# Tuning a minibinder against a C-type lysozyme inhibitor domain

The target is a C-type lysozyme inhibitor domain-containing protein from Desulfuromonadales, and its sequence may cover just one domain.

Target sequence: MKTWQIFAAVLLSATLSVGNAQADTRGVKRFACIEMRWLVPDGSETVSIEFVQRGESFARLTISPQERFRQFNFSTDAILAEGRMRLHLDKEQNKGILNLDSLSYRCYGPAEQAFSGPLMEFDLPVKP

Starting binder, 75 residues: DDFFDRWKPRTPRQRRVVDKKRRRMRRLNRRFPEFRGLTYDEIERLRNTPEYQEYERERNRIIDQFYRELDALQQ

Computed backbone of the complex, before any changes:
């Protein structure tokens, strides 16, 4: 008796967990001493990107469907970071894809200096 | 593999677009073998030369076309 009722409650809870409890999408990628951090607030199509060194932000940018391309050139005394990024919308899969078209960077000397490729993806908001 | 493009197609049509972009990038890299594996300091010395600017324009053109083709699949 109890086992069947427990299974039914568990299945019902699993099927009823369809609400809008989607959390913010966050992530980080390190390029030597540079951390590139991103945030997509729940229900948003805008990506906030932050460039961080040793816990301190030294640059920020945003990218959105209305402005899907961003070129950047940020510097500190010890860090250079320049490149181009884009937000691609894949409507068939309902995904936003943040792509780093190019990145050239330097941290404290002649470190590895280039990257290209997708950084992350997130679910696009679903309109009821 | 910092120069490695890891774009992952989700459909057969996207795969064809990705494969085309990869072929175009390989051809570009054969035209400009001297621009592979550069350090930042090497890029900084080259960034204002006509040869490096042509390489960057062509690379950007390939990437722009890639995303235009991906967009066209959704129409």
């Amino acid at each position: 008796m109890k086992t069947w009722q427990i299974f039914a409650a568990v299945l019902l809870s699993a099927t009823l967990s369809v609400g809008n409890a989607q959390a913010d999408t966050r992530g980080v990628k390190r390029f030597a001493c540079i951390e590139m951090r991103w945030l997509v607030p729940d229900g948003s199509e805008t990506v906030s990107i932050e460039f961080v060194q040793r816990g301190e932000s030294f640059a920020r940018l945003t990218i959105s469907p209305q402005e899907r391309f961003r070129q950047f050139n940020f510097s500190t005394d010890a860090i250079l970071a320049e490149g181009r990024m884009r937000l691609h919308l894949d409507k068939e899969q309902n995904k936003g894809i943040l792509n780093l078209d190019s990145l050239s960077y330097r941290c404290y000397g002649p470190a590895e200096q280039a990257f290209s490729g997708p950084l992350m993806e997130f679910d696009l908001p679903v309109k009821p | 593999d910092d120069f490695f493009d890891r774009w992952k197609p989700r459909t057969p049509r996207q795969r064809r677009v990705v494969d085309k972009k990869r072929r175009r990038m390989r051809r570009l890299n054969r035209r400009f073998p001297e621009f592979r594996g550069l350090t930042y300091d090497e890029i900084e010395r080259l960034r204002n030369t006509p040869e490096y600017q042509e390489y960057e324009r062509e690379r950007n053109r390939i990437i722009d076309q890639f995303y235009r083709e991906l967009d066209a699949l959704q129409q």

The site lay mainly on the target's β-strands, where charged and polar residues such as Glu82, Arg84, Arg86, His88, Asn99 and Asp101 shared the surface with Leu80, Tyr105 and Pro118. The binder laid its third helix across this surface, with further contacts from its first two helices and its N-terminal loop.

All structures and binding changes here were computed by a model, not measured. Each step mutated the incumbent, the best design up to that point, and was compared with it.

## Step 1: Positions 10, 40 and 67

Together, p.Arg10Tyr, p.Tyr40Trp and p.Tyr67Arg had a negative predicted effect, and the starting design remained the incumbent.

The binder's Arg10, in the N-terminal loop, had formed a salt bridge with target Glu121 and leaned on Gln93. Tyr40, in helix 2, had rested against target Leu80, Ser104, Tyr105 and Arg106. Tyr67, in helix 3, had touched target Arg86 and His88 and hydrogen-bonded to Asn99.

The model could not place the variant reliably, so its new contacts were unknown. Losing a charge pair, enlarging a ring and putting a positive charge near target Arg86 were all plausible costs, but none was tested separately.

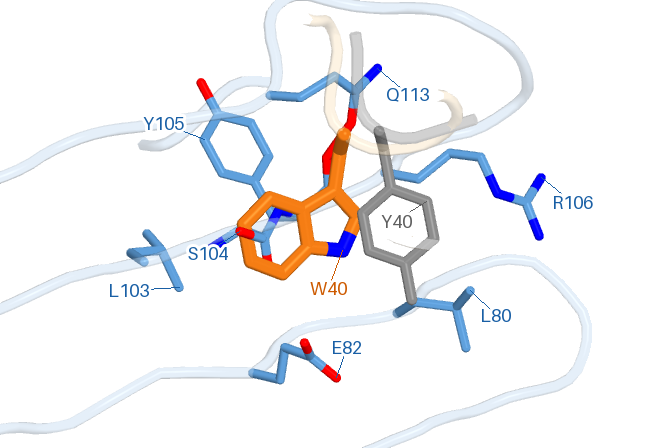
The p.Tyr40Trp variant laid onto the incumbent's pose near target Leu80, Ser104, Tyr105 and Arg106, with the old side chain gray, the new one orange and target residues blue. Only one of the repeated predictions is pictured each time, with dashes for its possible hydrogen bonds; a bond that most other predictions lack is treated as absent in the text.

## Step 2: Position 74

For p.Gln74Asn, the predicted effect was negative, and the mutation was dropped.

At the end of helix 3, the binder's Gln74 had hydrogen-bonded to the backbone of target Leu89 and Lys91 while lying against Asp90 and Lys91. Asparagine keeps the amide but is one carbon shorter. Reach may have mattered in this setting, although the variant's position was too uncertain to show whether those bonds broke.

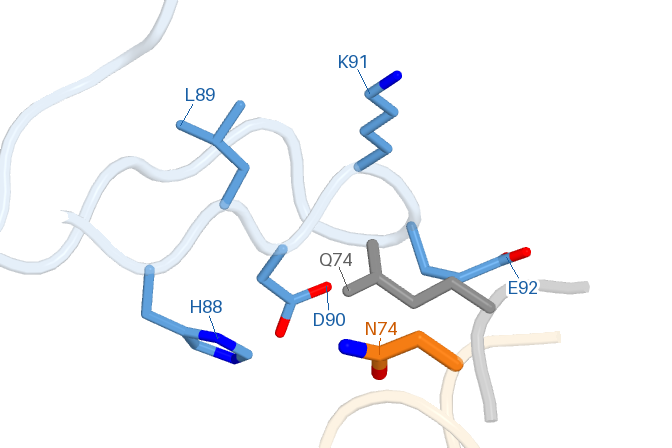
The p.Gln74Asn mutation beside target Leu89, Asp90 and Lys91.

## Step 3: Position 47

The p.Arg47Lys mutation gave a negative predicted effect and was not kept.

Arg47, in the binder's helix 2, had made a salt bridge with target Glu82. No dependable binding geometry emerged for lysine. It carries the same charge, but arginine reaches farther, and its flat guanidinium group can engage both oxygens of a carboxylate. This pairing probably depended on shape as well as charge.

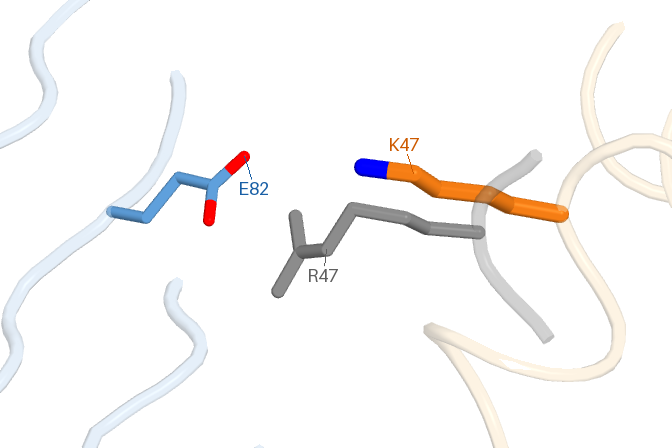
The p.Arg47Lys mutation with target Glu82.

## Step 4: Position 67

With p.Tyr67His alone, the predicted effect was negative, so the incumbent stayed.

The binder's Tyr67 had offered a broad ring to target Arg86 and His88, plus a hydrogen bond to Asn99. Histidine is also aromatic and polar, but it is smaller and may have been unable to do both jobs. That remained an inference, because the model left the complex unresolved.

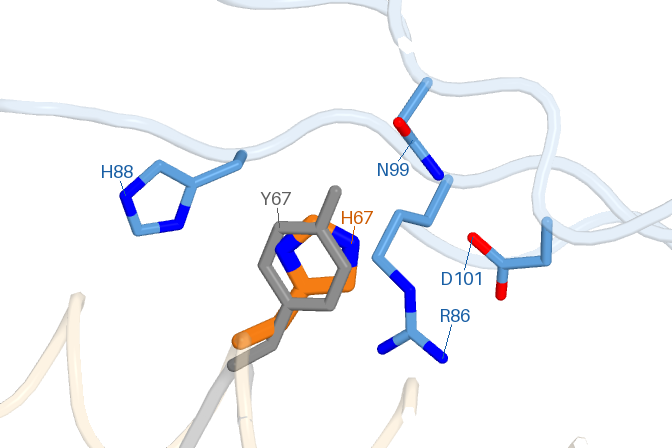
The p.Tyr67His variant laid onto the incumbent's pose among target Arg86, His88, Asn99 and Asp101.

## Step 5: Positions 6, 60 and 74

This step combined p.Arg6Gly, p.Asn60Tyr and p.Gln74Asn. The predicted effect was negative, and the set was discarded.

The binder's Arg6, in the N-terminal loop, had only grazed target Pro118, while Asn60 in helix 3 had lain against target Arg84. Gln74 had held the backbone of target Leu89 and Lys91. Glycine removes a side chain and loosens a loop, and asparagine at 74 had already been unfavorable alone. With no trustworthy arrangement to inspect, the loss could not be assigned to any one mutation.

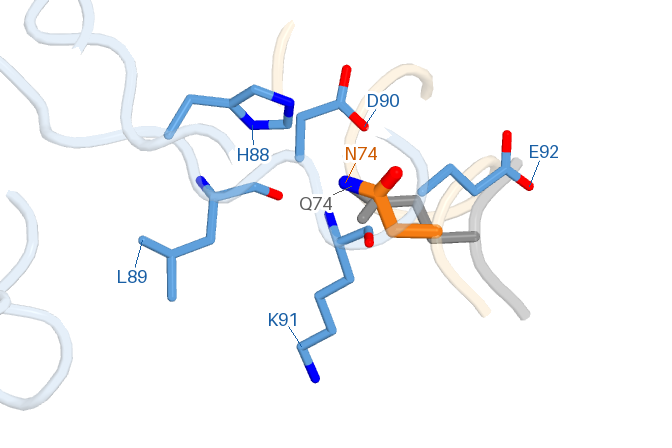
The p.Gln74Asn mutation laid onto the incumbent's pose near target Leu89, Asp90 and Lys91.

## Step 6: Position 74

Next came p.Gln74Arg, whose predicted effect was negative. It was set aside.

This replaced the neutral amide that had bonded to the target backbone with a longer, positively charged group. Target Asp90 might have welcomed the charge, but Lys91 could have repelled it, and arginine cannot accept hydrogen bonds as an amide does. The model gave no firm placement to test those ideas.

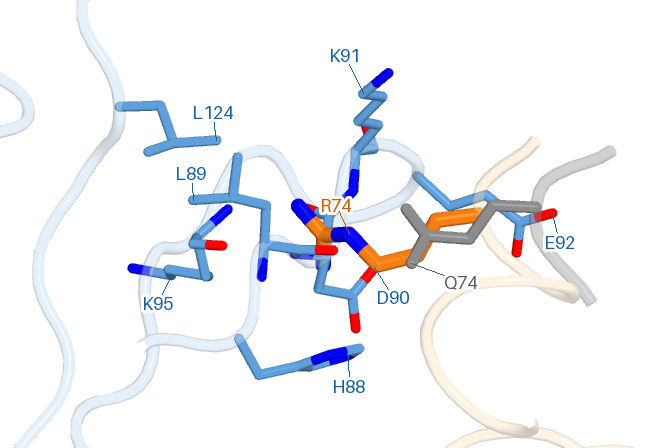
The p.Gln74Arg variant laid onto the incumbent's pose near target Asp90, Lys91, Glu92 and Lys95.

## Step 7: Positions 7, 40 and 64

The trio p.Trp7Ile, p.Tyr40Met and p.Asp64Trp had a negative predicted effect, leaving the incumbent in place.

The binder's Trp7 had rested on target Pro118, and Tyr40 on the patch around target Leu80 and Tyr105. Both lost their aromatic rings. Asp64, in helix 3, had sat close to the like-charged target Asp101, but it had also formed salt bridges with Arg84 and Arg86, which tryptophan cannot make. Any of these changes could have contributed, and the variant's contacts could not be established.

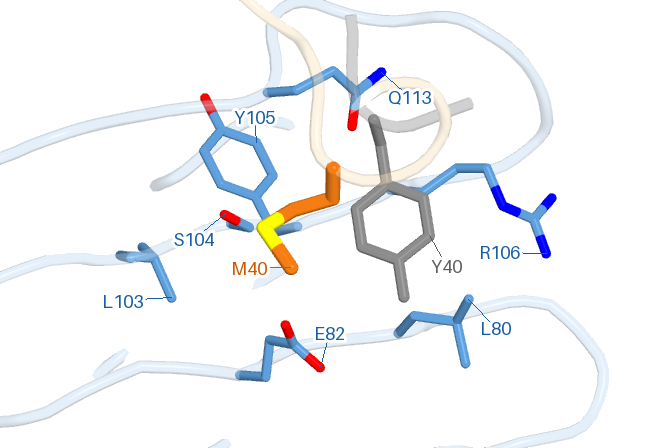
The p.Tyr40Met mutation laid onto the incumbent's pose beside target Leu80, Ser104, Tyr105 and Arg106.

## Step 8: Position 7

The predicted effect of p.Trp7Tyr was roughly neutral, and the incumbent kept its tryptophan.

Aromatic rings often stack well against proline, so tyrosine might have stood in for the binder's Trp7 on target Pro118. The variant's docking was uncertain, however, so the result suggested tolerance without showing that the contact survived.

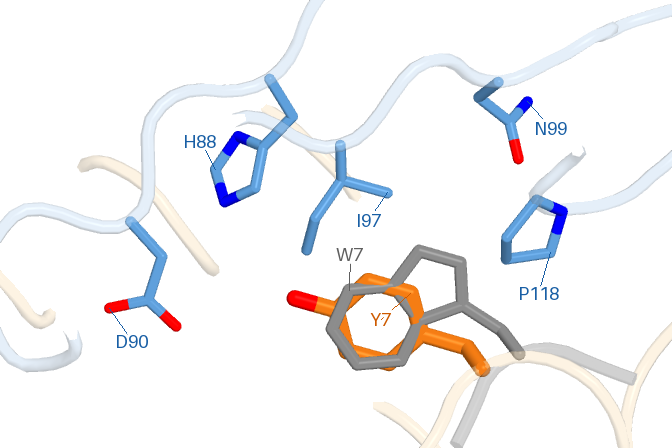
The p.Trp7Tyr mutation near target Ile97, Asn99 and Pro118.

## Step 9: Position 63

Introducing p.Ile63Tyr produced a negative predicted effect, and it went no further.

Ile63, in the binder's helix 3, had lain against target Asp101. Tyrosine could in principle donate a hydrogen bond to that carboxylate, but its long, rigid ring may have crowded a spot suited to a compact side chain. The model did not settle on a complex that could confirm this.

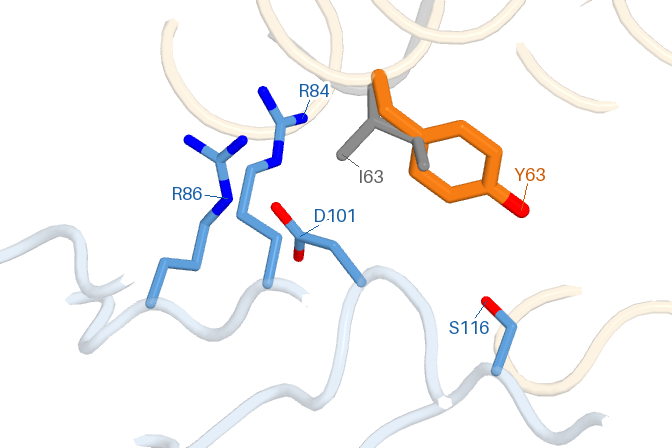
The p.Ile63Tyr variant laid onto the incumbent's pose near target Arg84, Arg86, Asp101 and Ser116.

## Step 10: Positions 3, 44 and 64

When p.Phe3Leu, p.Glu44Gln and p.Asp64Tyr were made together, the predicted effect was negative. None was retained.

The binder's Phe3, in the N-terminal loop, had touched target Ala114, while Glu44 in helix 2 had no lasting partner on the target. As in step 7, an aromatic residue replaced Asp64 and removed the charge facing target Arg84 and Arg86. That shared loss was a reasonable suspect, but both steps included other mutations and neither gave a reliable structure.

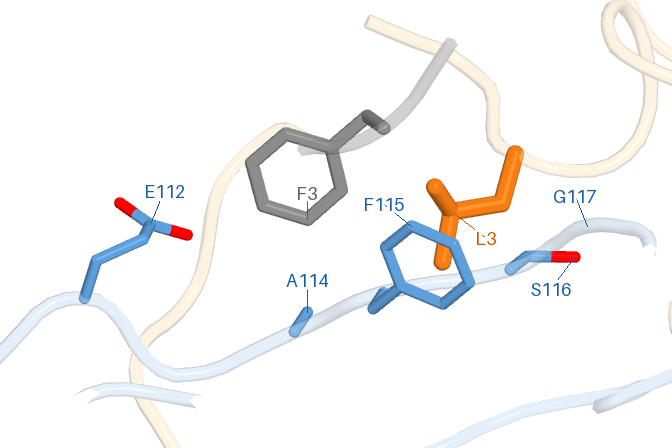
The p.Phe3Leu mutation laid onto the incumbent's pose near target Ala114, Phe115 and Ser116.

## Step 11: Position 4

For p.Phe4Ala, the predicted effect was about neutral, and the incumbent was unchanged.

Phe4, in the binder's N-terminal loop, had only brushed target Ser116. Alanine made similarly faint contact with target Phe115, Ser116 and Pro118, while the binder's Phe3 picked up target Lys29 and Leu119. The ring at position 4 apparently contributed little, or its neighbor's new contacts made up for it.

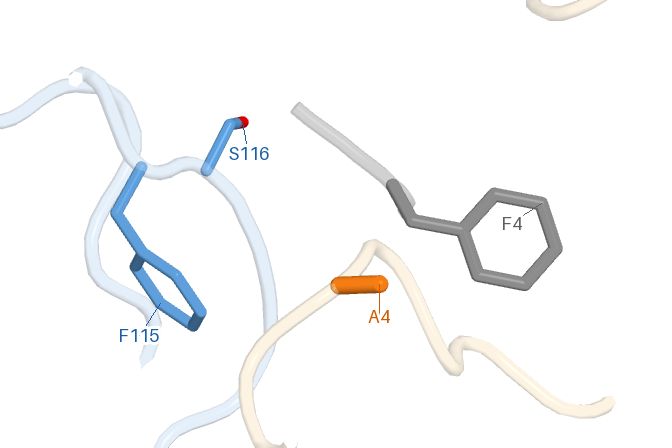
The p.Phe4Ala mutation beside target Phe115 and Ser116.

## Step 12: Positions 54, 60 and 74

Together, p.Glu54Gln, p.Asn60Tyr and p.Gln74Asn had a positive predicted effect. All three were carried into a new incumbent.

Position 54, in helix 3, made no steady contact with the target before or after. The binder's Tyr60 kept the contact with target Arg84 and also reached Ser102, forming a hydrogen bond. A tyrosine suits such a spot, offering a ring to arginine and a hydroxyl to serine. Asn74 preserved the bonds to the backbone of target Leu89 and Lys91, though it no longer lay against Asp90. Elsewhere, the binder's Arg59 gained hydrogen bonds to target Ser116 and the backbone of Asp101.

The shorter amide could therefore reach after all, and its result in step 2 seemed to depend on context. Tyr60 and Asn74 had also appeared in step 5, with p.Arg6Gly in place of p.Glu54Gln. Keeping Arg6, neutralizing Glu54 or both could have made the difference, so the gain belonged to the combination.

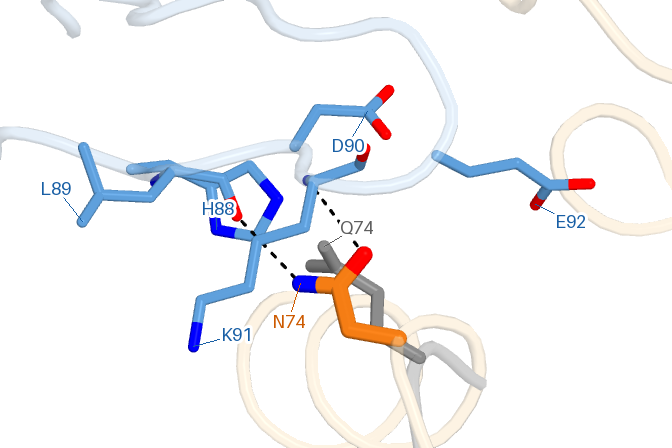
The p.Gln74Asn mutation alongside target Leu89, Asp90 and Lys91.

## Step 13: Position 32

The predicted effect of p.Phe32Met was strongly positive, and this variant became the incumbent.

Neither phenylalanine nor methionine at this binder loop position made steady contact with the target, so direct contacts did not explain the gain. The changes appeared elsewhere. The binder's Phe3 gained contacts with target Asn99 and Asp101 and a hydrogen bond from its backbone to Ser116, while Asp64 no longer sat close to the like-charged target Asp101. The more flexible methionine may have let the binder settle differently against the site.

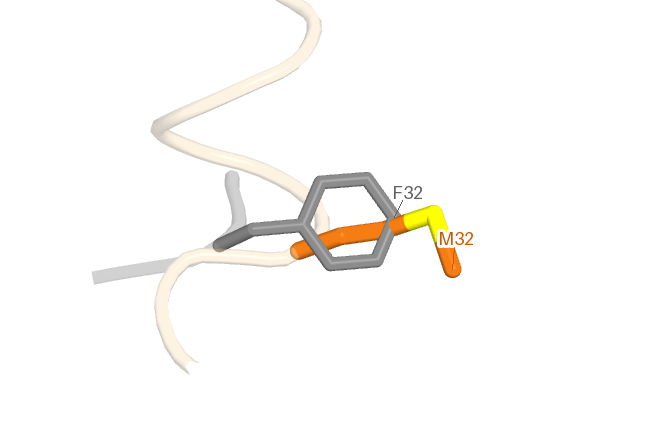
The p.Phe32Met mutation, with no target residue close enough to be drawn.

## Step 14: Position 6

With p.Arg6Ile, the predicted effect was strongly negative, and arginine stayed.

Although peripheral at the start, the binder's Arg6 now lay against target Phe115 and hydrogen-bonded to the backbone of Ser116. Isoleucine is shorter and has no side-chain donor, so it probably could not replace that grip. The variant lacked a well-defined bound position. The loss also fitted the possibility that removing Arg6 had hurt in step 5.

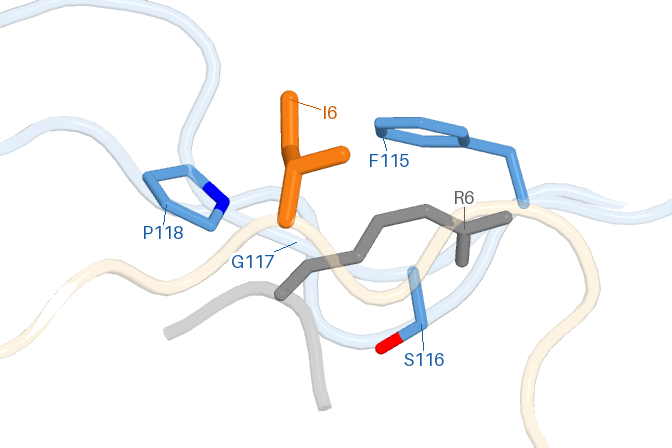
The p.Arg6Ile mutation near target Phe115, Ser116, Gly117 and Pro118.

## Step 15: Position 71

The p.Asp71Leu mutation had a large negative predicted effect and was rejected.

In the incumbent, Asp71 on helix 3 hydrogen-bonded to target His88. Leucine has a similar branched shape but no polar atoms in its side chain, so it may have left the histidine without a partner. The model could not say with confidence where this variant sat.

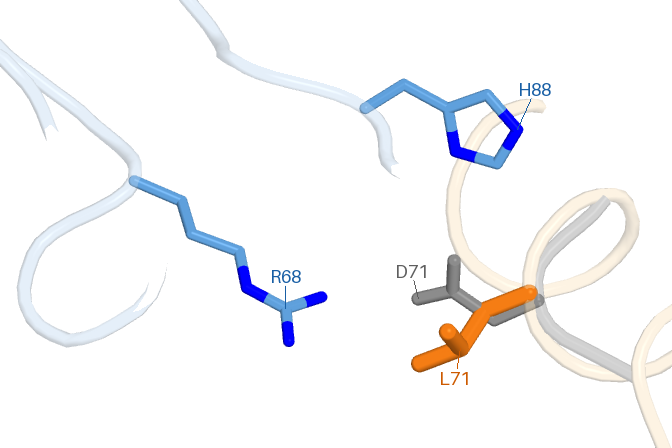
The p.Asp71Leu variant laid onto the incumbent's pose near target Arg68 and His88.

## Step 16: Positions 3, 67 and 74

Combining p.Phe3Leu, p.Tyr67Ser and p.Asn74Lys gave a strongly negative predicted effect, and the incumbent held.

The binder's Phe3 had nestled against target Asn99, Asp101, Ser116 and Gly117. Tyr67 had spanned target Arg86, His88 and Asn99 and now hydrogen-bonded to Asp101, while Asn74 had held the backbone of target Leu89 and Lys91. The variant gave up both rings and put a positive charge beside target Lys91. Its binding mode was unresolved, and the costs could not be separated.

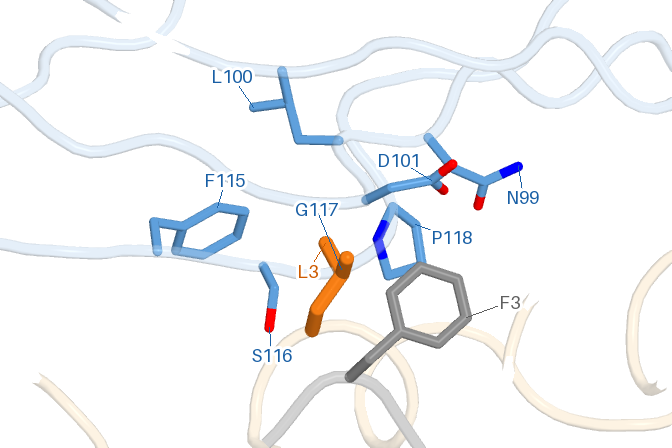
The p.Phe3Leu mutation laid onto the incumbent's pose near target Asn99, Asp101, Ser116 and Gly117.

## What this target wants from a binder

The best design came from step 13 and carried p.Phe32Met, p.Glu54Gln, p.Asn60Tyr and p.Gln74Asn. Its predicted binding was far better than that of the starting design, and its interface was modelled with confidence.

Final sequence: DDFFDRWKPRTPRQRRVVDKKRRRMRRLNRRMPEFRGLTYDEIERLRNTPEYQQYERERYRIIDQFYRELDALNQ

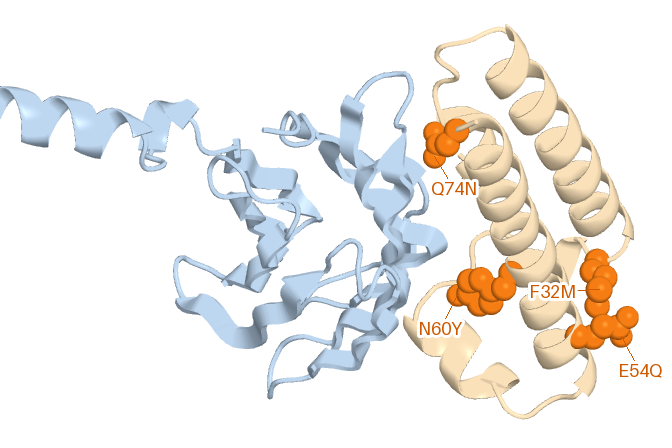
The whole final complex, with the target pale blue, the binder pale orange and the side chains that differ from the start as orange spheres.

The predictions favored a helix 3 that matched the target's polar strands. The binder's Tyr67 covered target Arg86 and His88, compact Ile63 met Asp101, and the acids Asp64 and Asp71 paired with Arg86 and His88, respectively. Position 74 suited a neutral amide facing the target backbone. Asparagine there and tyrosine at 60 were favored only as part of a combination.

Around that helix, the predictions favored the binder's Arg47 against target Glu82 and Arg6 against Phe115 and Ser116. Position 7, on target Pro118, appeared to tolerate either tryptophan or tyrosine. The binder's Phe3, Arg10 and Tyr40 also carried contacts, although, like Asp64, they were never mutated alone.

The predictions argued against shrinking Tyr67, putting a bulky ring at 63, placing a positive charge at 74, or replacing Arg6 or Asp71 with a hydrophobic residue. Even lysine for Arg47 was disfavored. They also favored methionine at 32, a reason to explore positions that do not themselves hold the target.